# Side-chain swaps in a nanobody against an octopus F5/8 type C domain

The target was an F5/8 type C domain-containing protein from Octopus: MLDLALSENGTKIGLATSSDEEYPPENIIDGKTETFWTMTGLFPQEFVLSFPSLMEINEIAILCCNVADLRIESSMKSSLDNDDWNFLAESTLPMLESELTEEKFLVNAKVQYLRFLILSGHDSFASVHKVTINGTSVR

The starting nanobody, numbered sequentially along its chain: EVQLVESGGGLVQAGESLRLSCAASGSSGIILMMGWYRQPPGKQREGVAAITNGGTELYAESVKGRFAISKANAKNTVYLQMNSLRPEDTAVYYCKVLQQTRLYWGQGTQVTVSS

The two are predicted to dock like this:
């Protein structure tokens, strides 16, 4: 089963509310835990994954630091032009003392886009290191 | 396993400067980020400044322009230059290191700024 989040499998960052040249949002989808997208102080922040085709997904995992309130939404639309997002999952993630936080969401949805809304953080310095998505191409 | 040795704390008067240092030793793994957090009396620990392996500096809004983070060429020592100190900067300052997915914390060093 391929990780649908990986850029090598055609997934792209469709949108991100901030970007640092050395820590850009594309680091979320390179499959590496040592690269990350970093954000500072001003919430909410968001990023959007754009799949190469419609996918049926059953699990989302996110590896991050200092993210607190997280909301995930989906869209089956063929473009990002419309503000037509469906609720998929939400959680308030814990702040761990000795390791990055990993949270998994069991889902059942057909998606062209996934939107990750980072509504708050535990402190000024939040980051997303990796997203992993289990599922299959529709057809 | 990363081990952290902090130094440089102390008692100073408002407007003066202090320089904190934190030396990391131990594991052969790549250190991805080093930084400083502080816990003011009776408050929650908060981020102050961080520097990534690639050299990007991050600052809390309350310290921008007054504090400067840097690291040594050896890549295992981080410094926090604290200028124009205010009584509200009084806190225990902790060094924090991210190595792969693990977070390591120092024991903390007290900074007290009197008016």
């Amino acid at each position: 089963m391929l990780d649908l989040a990986l850029s090598e499998n055609g997934t792209k960052i469709g949108l991100a509310t901030s970007s640092d040249e050395e820590y850009p949002p594309e680091n979320i989808i390179d499959g590496k835990t040592e690269t990350f997208w970093t954000m500072t102080g001003l919430f909410p922040q968001e990023f959007v994954l754009s799949f190469p085709s419609l996918m049926e997904i059953n699990e989302i995992a996110i590896l991050c630091c200092n993210v607190a309130d997280l909301r995930i939404e989906s869209s089956m639309k063929s473009s990002l032009d419309n503000d037509d997002w469906n609720f998929l999952a939400e959680s308030t993630l814990p702040m761990l003392e000795s390791e990055l936080t990993e949270e998994k969401f069991l889902v059942n949805a057909k998606v062209q886009y996934l939107r990750f809304l980072i509504l708050s953080g535990h402190d000024s310095f939040a980051s997303v290191h990796k997203v992993t998505i289990n599922g299959t191409s529709v057809r | 396993e990363v081990q952290l040795v902090e130094s440089g704390g102390g008692l100073v008067q408002a407007g003066e400067s202090l320089r904190l240092s934190c030396a990391a030793s131990g594991s052969s793994g790549i250190i991805l980020m080093m930084g400083w957090y502080r816990q003011p009396p009776g408050k929650q620990r908060e981020g102050v400044a961080a520097i990534t392996n690639g050299g990007t500096e991050l600052y809390a809004e309350s310290v921008k322009g007054r504090f400067a983070i840097s690291k040594a060429n050896a890549k295992n020592t981080v410094y926090l230059q604290m200028n124009s100190l205010r009584p509200e900067d009084t806190a225990v300052y902790y060094c924090k290191v991210l190595q792969q997915t693990r977070l390591y914390w120092g024991q903390g060093t007290q900074v007290t700024v009197s008016s």

All structures and binding effects here came from computation, not from measurement.

## Design 1: G54K+L103F

In the binder's CDR2 loop, G54 made a backbone hydrogen bond to target Y23. In CDR3, L103 lay against target E97, S98 and E99, pairing backbones with S98. Bottom line on G54K+L103F: improved predicted binding, and a new running best.

Both hydrogen bonds survived, while K54 added contact with target E22 and Y23, and F103 reached target C65 and L100. Lysine plausibly suited the acidic E22 and the ring covered more nonpolar surface, though this design could not divide the credit.

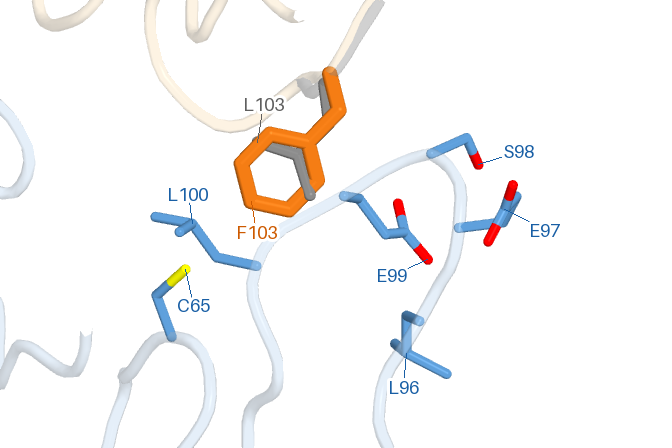
L103F, with the old side chain in gray, the new one in orange, and target C65 and L96 through L100 in blue. The close-ups each come from a single predicted structure, whose polar contacts are dashed; the discussion ignores those that don't recur across predictions.

## Design 2: Y59D+F103Y

Y59 in CDR2 only grazed target F125, while F103 rested against target C65 and E97 through L100. For this variant, binding was predicted to deteriorate sharply, and both swaps were dropped.

The nanobody could no longer be placed reliably. Burying a hydroxyl at 103 or trading a ring for a charge at 59 could each have been costly.

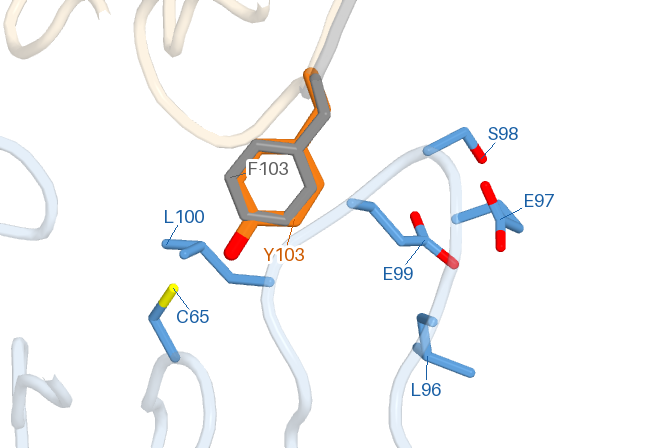
F103Y beside target C65 and L96 through L100.

## Design 3: N53K

N53 in CDR2 formed a hydrogen bond with target Y23. Applied to the running best, N53K was predicted to benefit binding, and it was carried forward.

The lysine gave up that bond and only brushed Y23, so the contacts did not explain the gain. Longer-range attraction to acidic target D20 and E22 was one possibility.

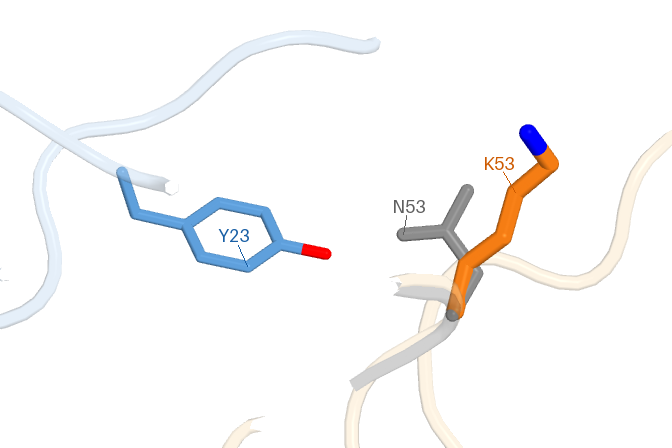
N53K next to target Y23.

## Design 4: R102T

R102 in CDR3 made only glancing contact with target S98 and E99. The bottom line on R102T was poorer predicted binding, so arginine stayed.

Threonine skimmed the same residues. Losing a positive charge near E99, or putting a branched side chain beside the paired backbones, might have mattered, but the contacts showed no clear cause.

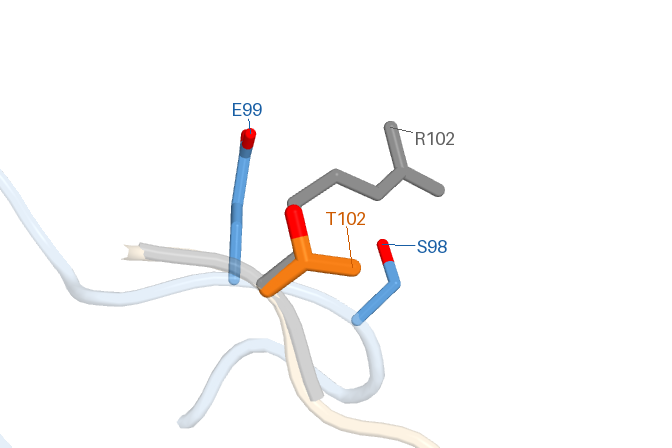
R102T with target S98 and E99.

## Design 5: L32I+L98I

The binder's L32, in CDR1, leaned on target E34, and its L98, in CDR3, met target L100. With isoleucine at both positions, modelled binding deteriorated greatly, and the leucines were retained.

No dependable bound arrangement emerged. Isoleucine branches closer to the backbone than leucine, which may have disturbed the fit at either site.

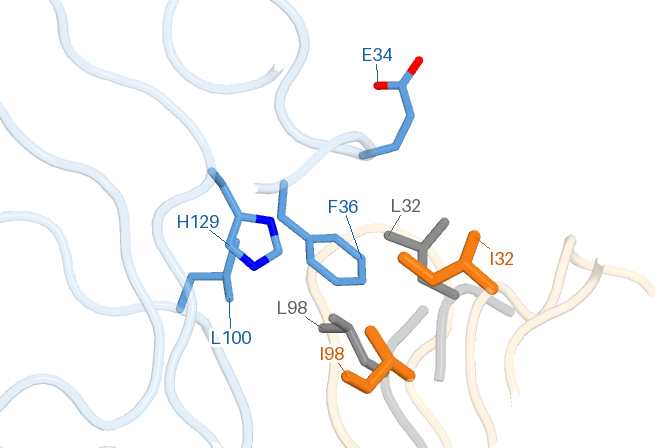
L32I+L98I among target E34, F36, L100 and H129.

## Design 6: F103W

The binder's F103 covered target C65 and the stretch from E97 to L100. Applied here, F103W was predicted to be highly detrimental, and it was discarded.

The complex was too uncertain to read contacts from. Since this swap came alone, it suggested that the site could accommodate a phenyl ring but not tryptophan's bulkier double ring.

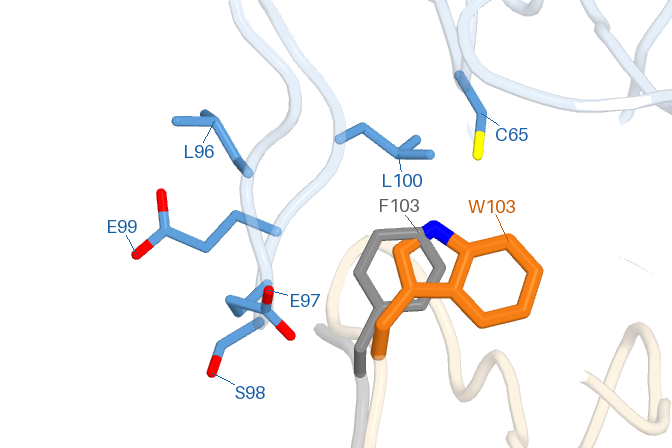
F103W alongside target C65 and L96 through L100.

## Design 7: K53N+K54G

These swaps restored the starting CDR2. K53 had lightly touched target Y23, while K54 lay along target E22 and Y23, with a salt bridge to the former and a backbone hydrogen bond to the latter. Bottom line: much poorer predicted binding, so both lysines remained.

The nanobody's position became uncertain. Losing the K54 side chain was a plausible cause, although the earlier gain at 53 was also undone.

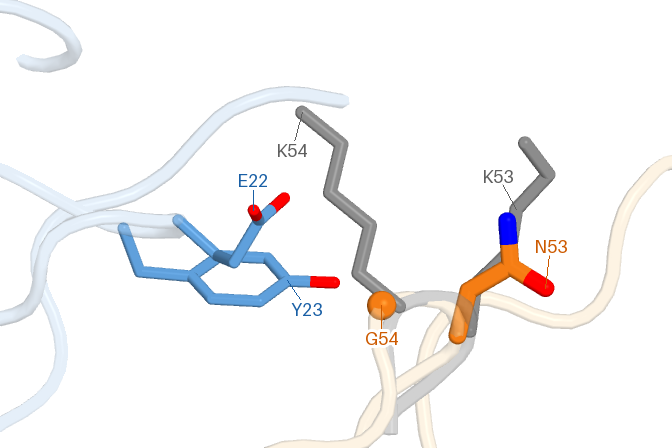
K53N+K54G near target E22 and Y23.

## Design 8: K54R

The binder's K54, salt-bridged to target E22 and resting on Y23, became arginine. For the K54R variant, computed binding fell steeply, and the running best kept its lysine.

Arginine preserved the packing, the salt bridge and the backbone hydrogen bond, leaving the drop unexplained by contacts. Its broad, flat tip may have fitted less comfortably; positive charge alone was apparently not enough.

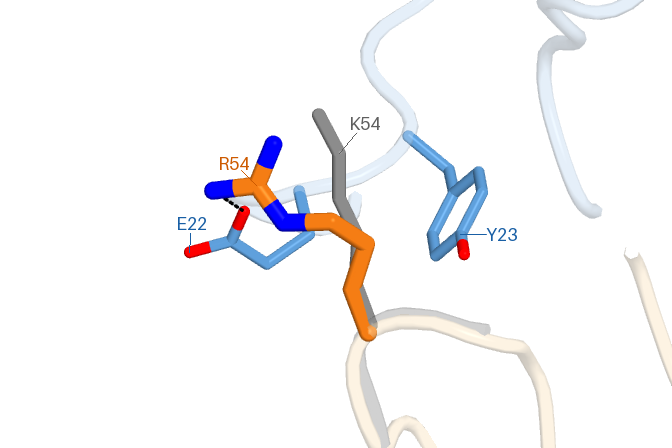
K54R beside target E22 and Y23.

## Design 9: K54G

This swap removed the binder side chain that met target E22 and Y23, leaving K53 in place. On its own, K54G was predicted to be very harmful to binding and was not kept.

No trustworthy placement was found. The neighboring lysine evidently could not substitute, which supported a real contribution from K54. Glycine may also have loosened the loop.

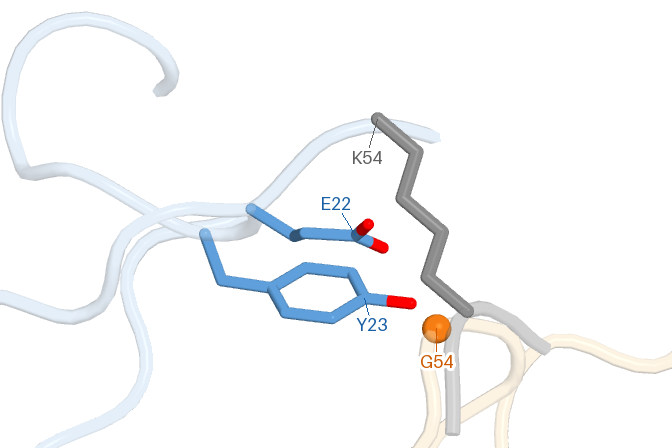
K54G with target E22 and Y23.

## Design 10: K54N

Here the binder's K54, with its salt bridge to target E22 and contact with Y23, gave way to a shorter, neutral amide. The bottom line was weaker predicted binding, and lysine stayed.

N54 still touched Y23 and held the backbone hydrogen bond, but lost E22. That partial fit might explain a milder penalty than glycine's, though not why arginine fared worse.

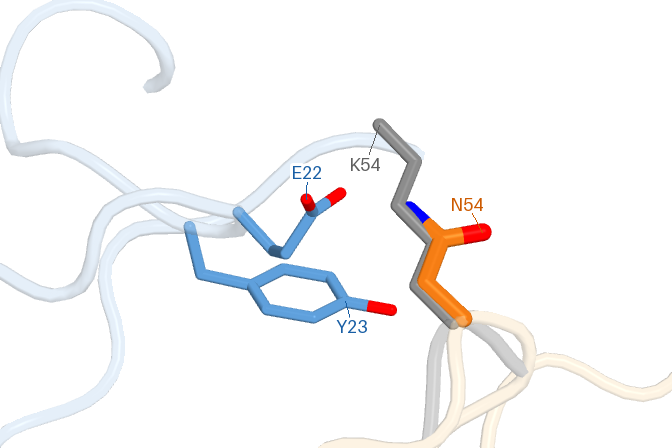
K54N next to target E22 and Y23.

## Design 11: K53S+F103L

The binder's K53 grazed target Y23, and its F103 spanned target C65 and E97 through L100. For this variant, binding was expected to deteriorate, so neither swap was adopted.

S53 also grazed Y23. L103 kept its backbone pairing but lost C65 and L100, while binder R102 gained a hydrogen bond to the target S98 backbone. Reduced nonpolar contact was a likely cost, though the lost charge at 53 could have contributed.

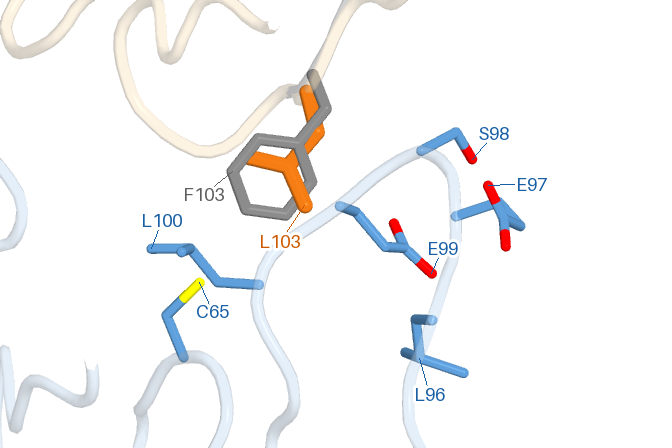
F103L against target C65 and L96 through L100.

## Design 12: T52M

T52 in CDR2 hydrogen-bonded to target Y23 and sat against both Y23 and F36. Applied to this binder, T52M was predicted to be beneficial, and it joined the running best.

Methionine gave up the hydrogen bond but kept both aromatic neighbors and reached target T38. Elsewhere, binder K53 gained a backbone hydrogen bond to Y23, and binder T56 met target D20. Binder M33 lost contact with F36, and binder Y37 lost its hydrogen bond to target D123. A flexible, nonpolar chain probably fitted this aromatic patch well enough to outweigh the losses.

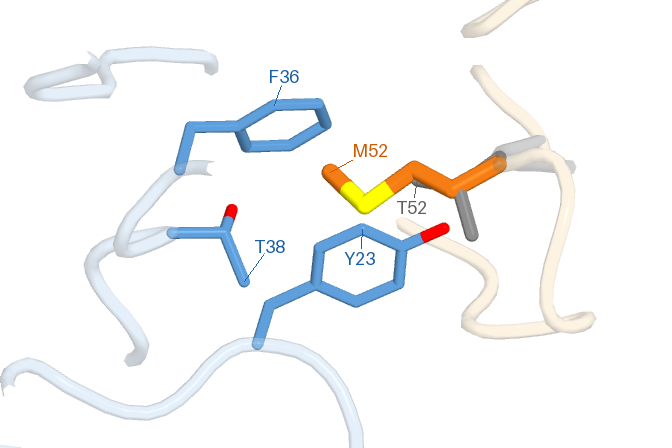
T52M among target Y23, F36 and T38.

## Design 13: R102H

In the running best, binder R102 now formed a salt bridge with target E99. Bottom line on R102H: predicted binding essentially unaffected, with arginine retained.

Histidine only skimmed target S98 and E99, so the salt bridge seemed dispensable. That made shape a likelier explanation than charge for threonine's earlier penalty, although the two were tried in different backgrounds.

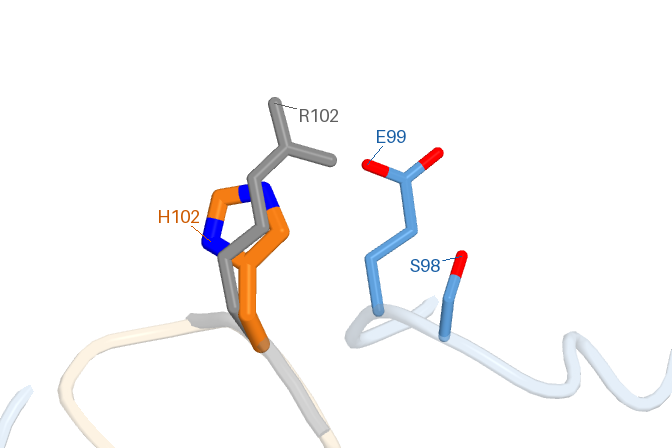
R102H beside target S98 and E99.

## Design 14: G29E+A50Q+Y59F+Q100G

G29 in CDR1 had no lasting target contact. In CDR2, A50 sat against target F125 and Y59 brushed it, while Q100 in CDR3 grazed target L100. For the combined variant, predicted binding improved, and all four swaps were carried forward.

Q50 still met F125, F59 and G100 remained marginal, and E29 found no steady partner. The contacts did not account for the gain, and no single swap could be credited.

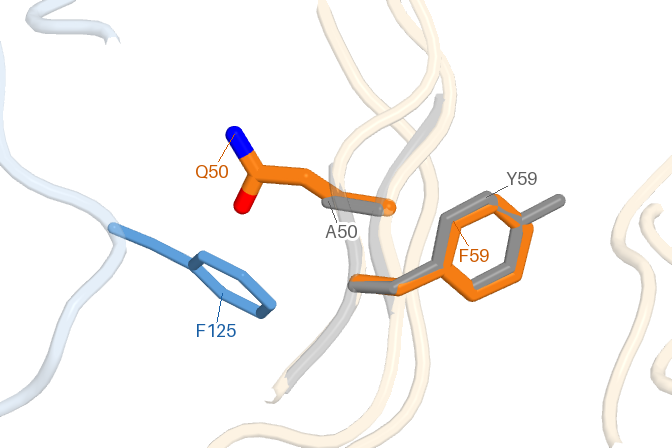
A50Q+Y59F around target F125.

## Design 15: T101W+F103Y

T101 in CDR3 rested on target L100 and paired backbones with it, while F103 touched target C65 and S98 through L100. Together, these swaps were predicted to be strongly detrimental, and both were rejected.

W101 kept the backbone pairing but traded packing against L100 for target T33 and L63, with a hydrogen bond to T33. Y103 kept phenylalanine's contacts. Both designs containing F103Y fared badly, hinting at a poorly tolerated hydroxyl, but it was never tried alone, and tryptophan's bulk could also have been responsible.

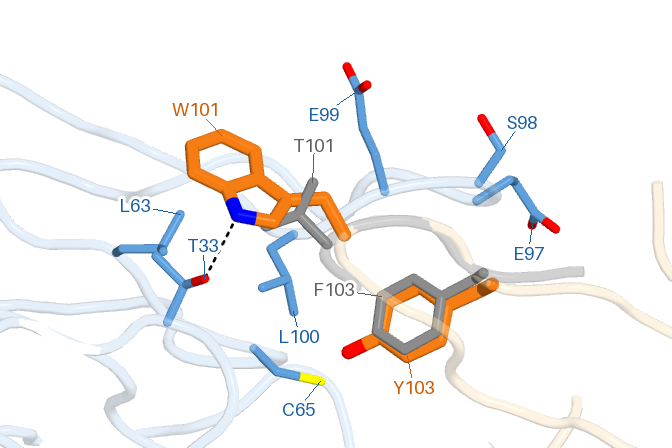
T101W+F103Y with target T33, L63, C65 and E97 through L100.

## Design 16: F59Y

The binder's F59, at the fringe of target F125, was returned to tyrosine. The bottom line was about the same predicted binding, and F59 stayed.

Tyrosine touched F125 just as lightly. The hydroxyl seemed unimportant here, suggesting that design 14 owed its gain to one or more of its other swaps.

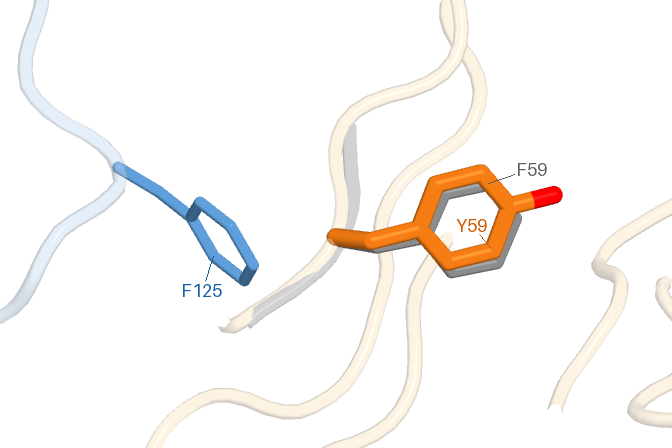
F59Y next to target F125.

## The overall best and what the target wants

Design 14 was the overall best, with far better predicted binding than the start and a confidently modelled interface. It carried G29E+A50Q+T52M+N53K+G54K+Y59F+Q100G+L103F.

Its sequence: EVQLVESGGGLVQAGESLRLSCAASGSSEIILMMGWYRQPPGKQREGVAQIMKKGTELFAESVKGRFAISKANAKNTVYLQMNSLRPEDTAVYYCKVLQGTRFYWGQGTQVTVSS

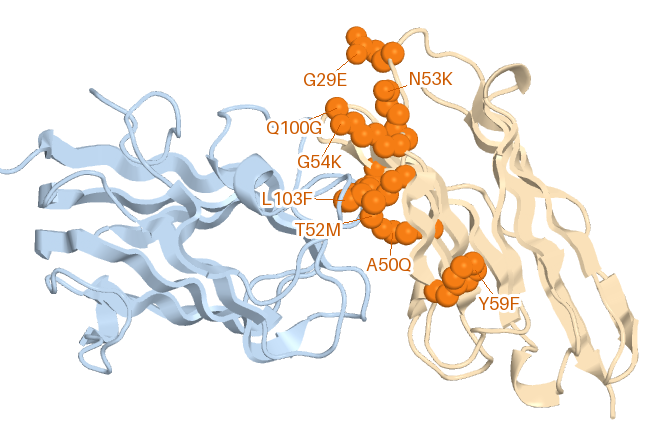
The whole final complex, with the target in pale blue, the binder in pale orange, and side chains that differ from the start as orange spheres.

The predictions favored a CDR2 built around target Y23: flexible, nonpolar methionine at 52 reaching target F36 and T38, lysine at 53, and specifically lysine at 54 beside target E22. Binder T56 met target D20, while Q50 and L58 covered target F125.

In CDR3, they favored backbone pairing from positions 101 and 103 to target L100 and S98, with a plain phenyl ring at 103 and arginine or histidine at 102. Framework R45 and W105 held target E97, though neither was varied.

The predictions argued against glycine, asparagine or arginine at 54, threonine at 102 and tryptophan at 103. Isoleucine at 32 and 98, serine at 53, aspartate at 59, tryptophan at 101, and tyrosine or leucine at 103 also deserved caution, although each lost only as part of a pair.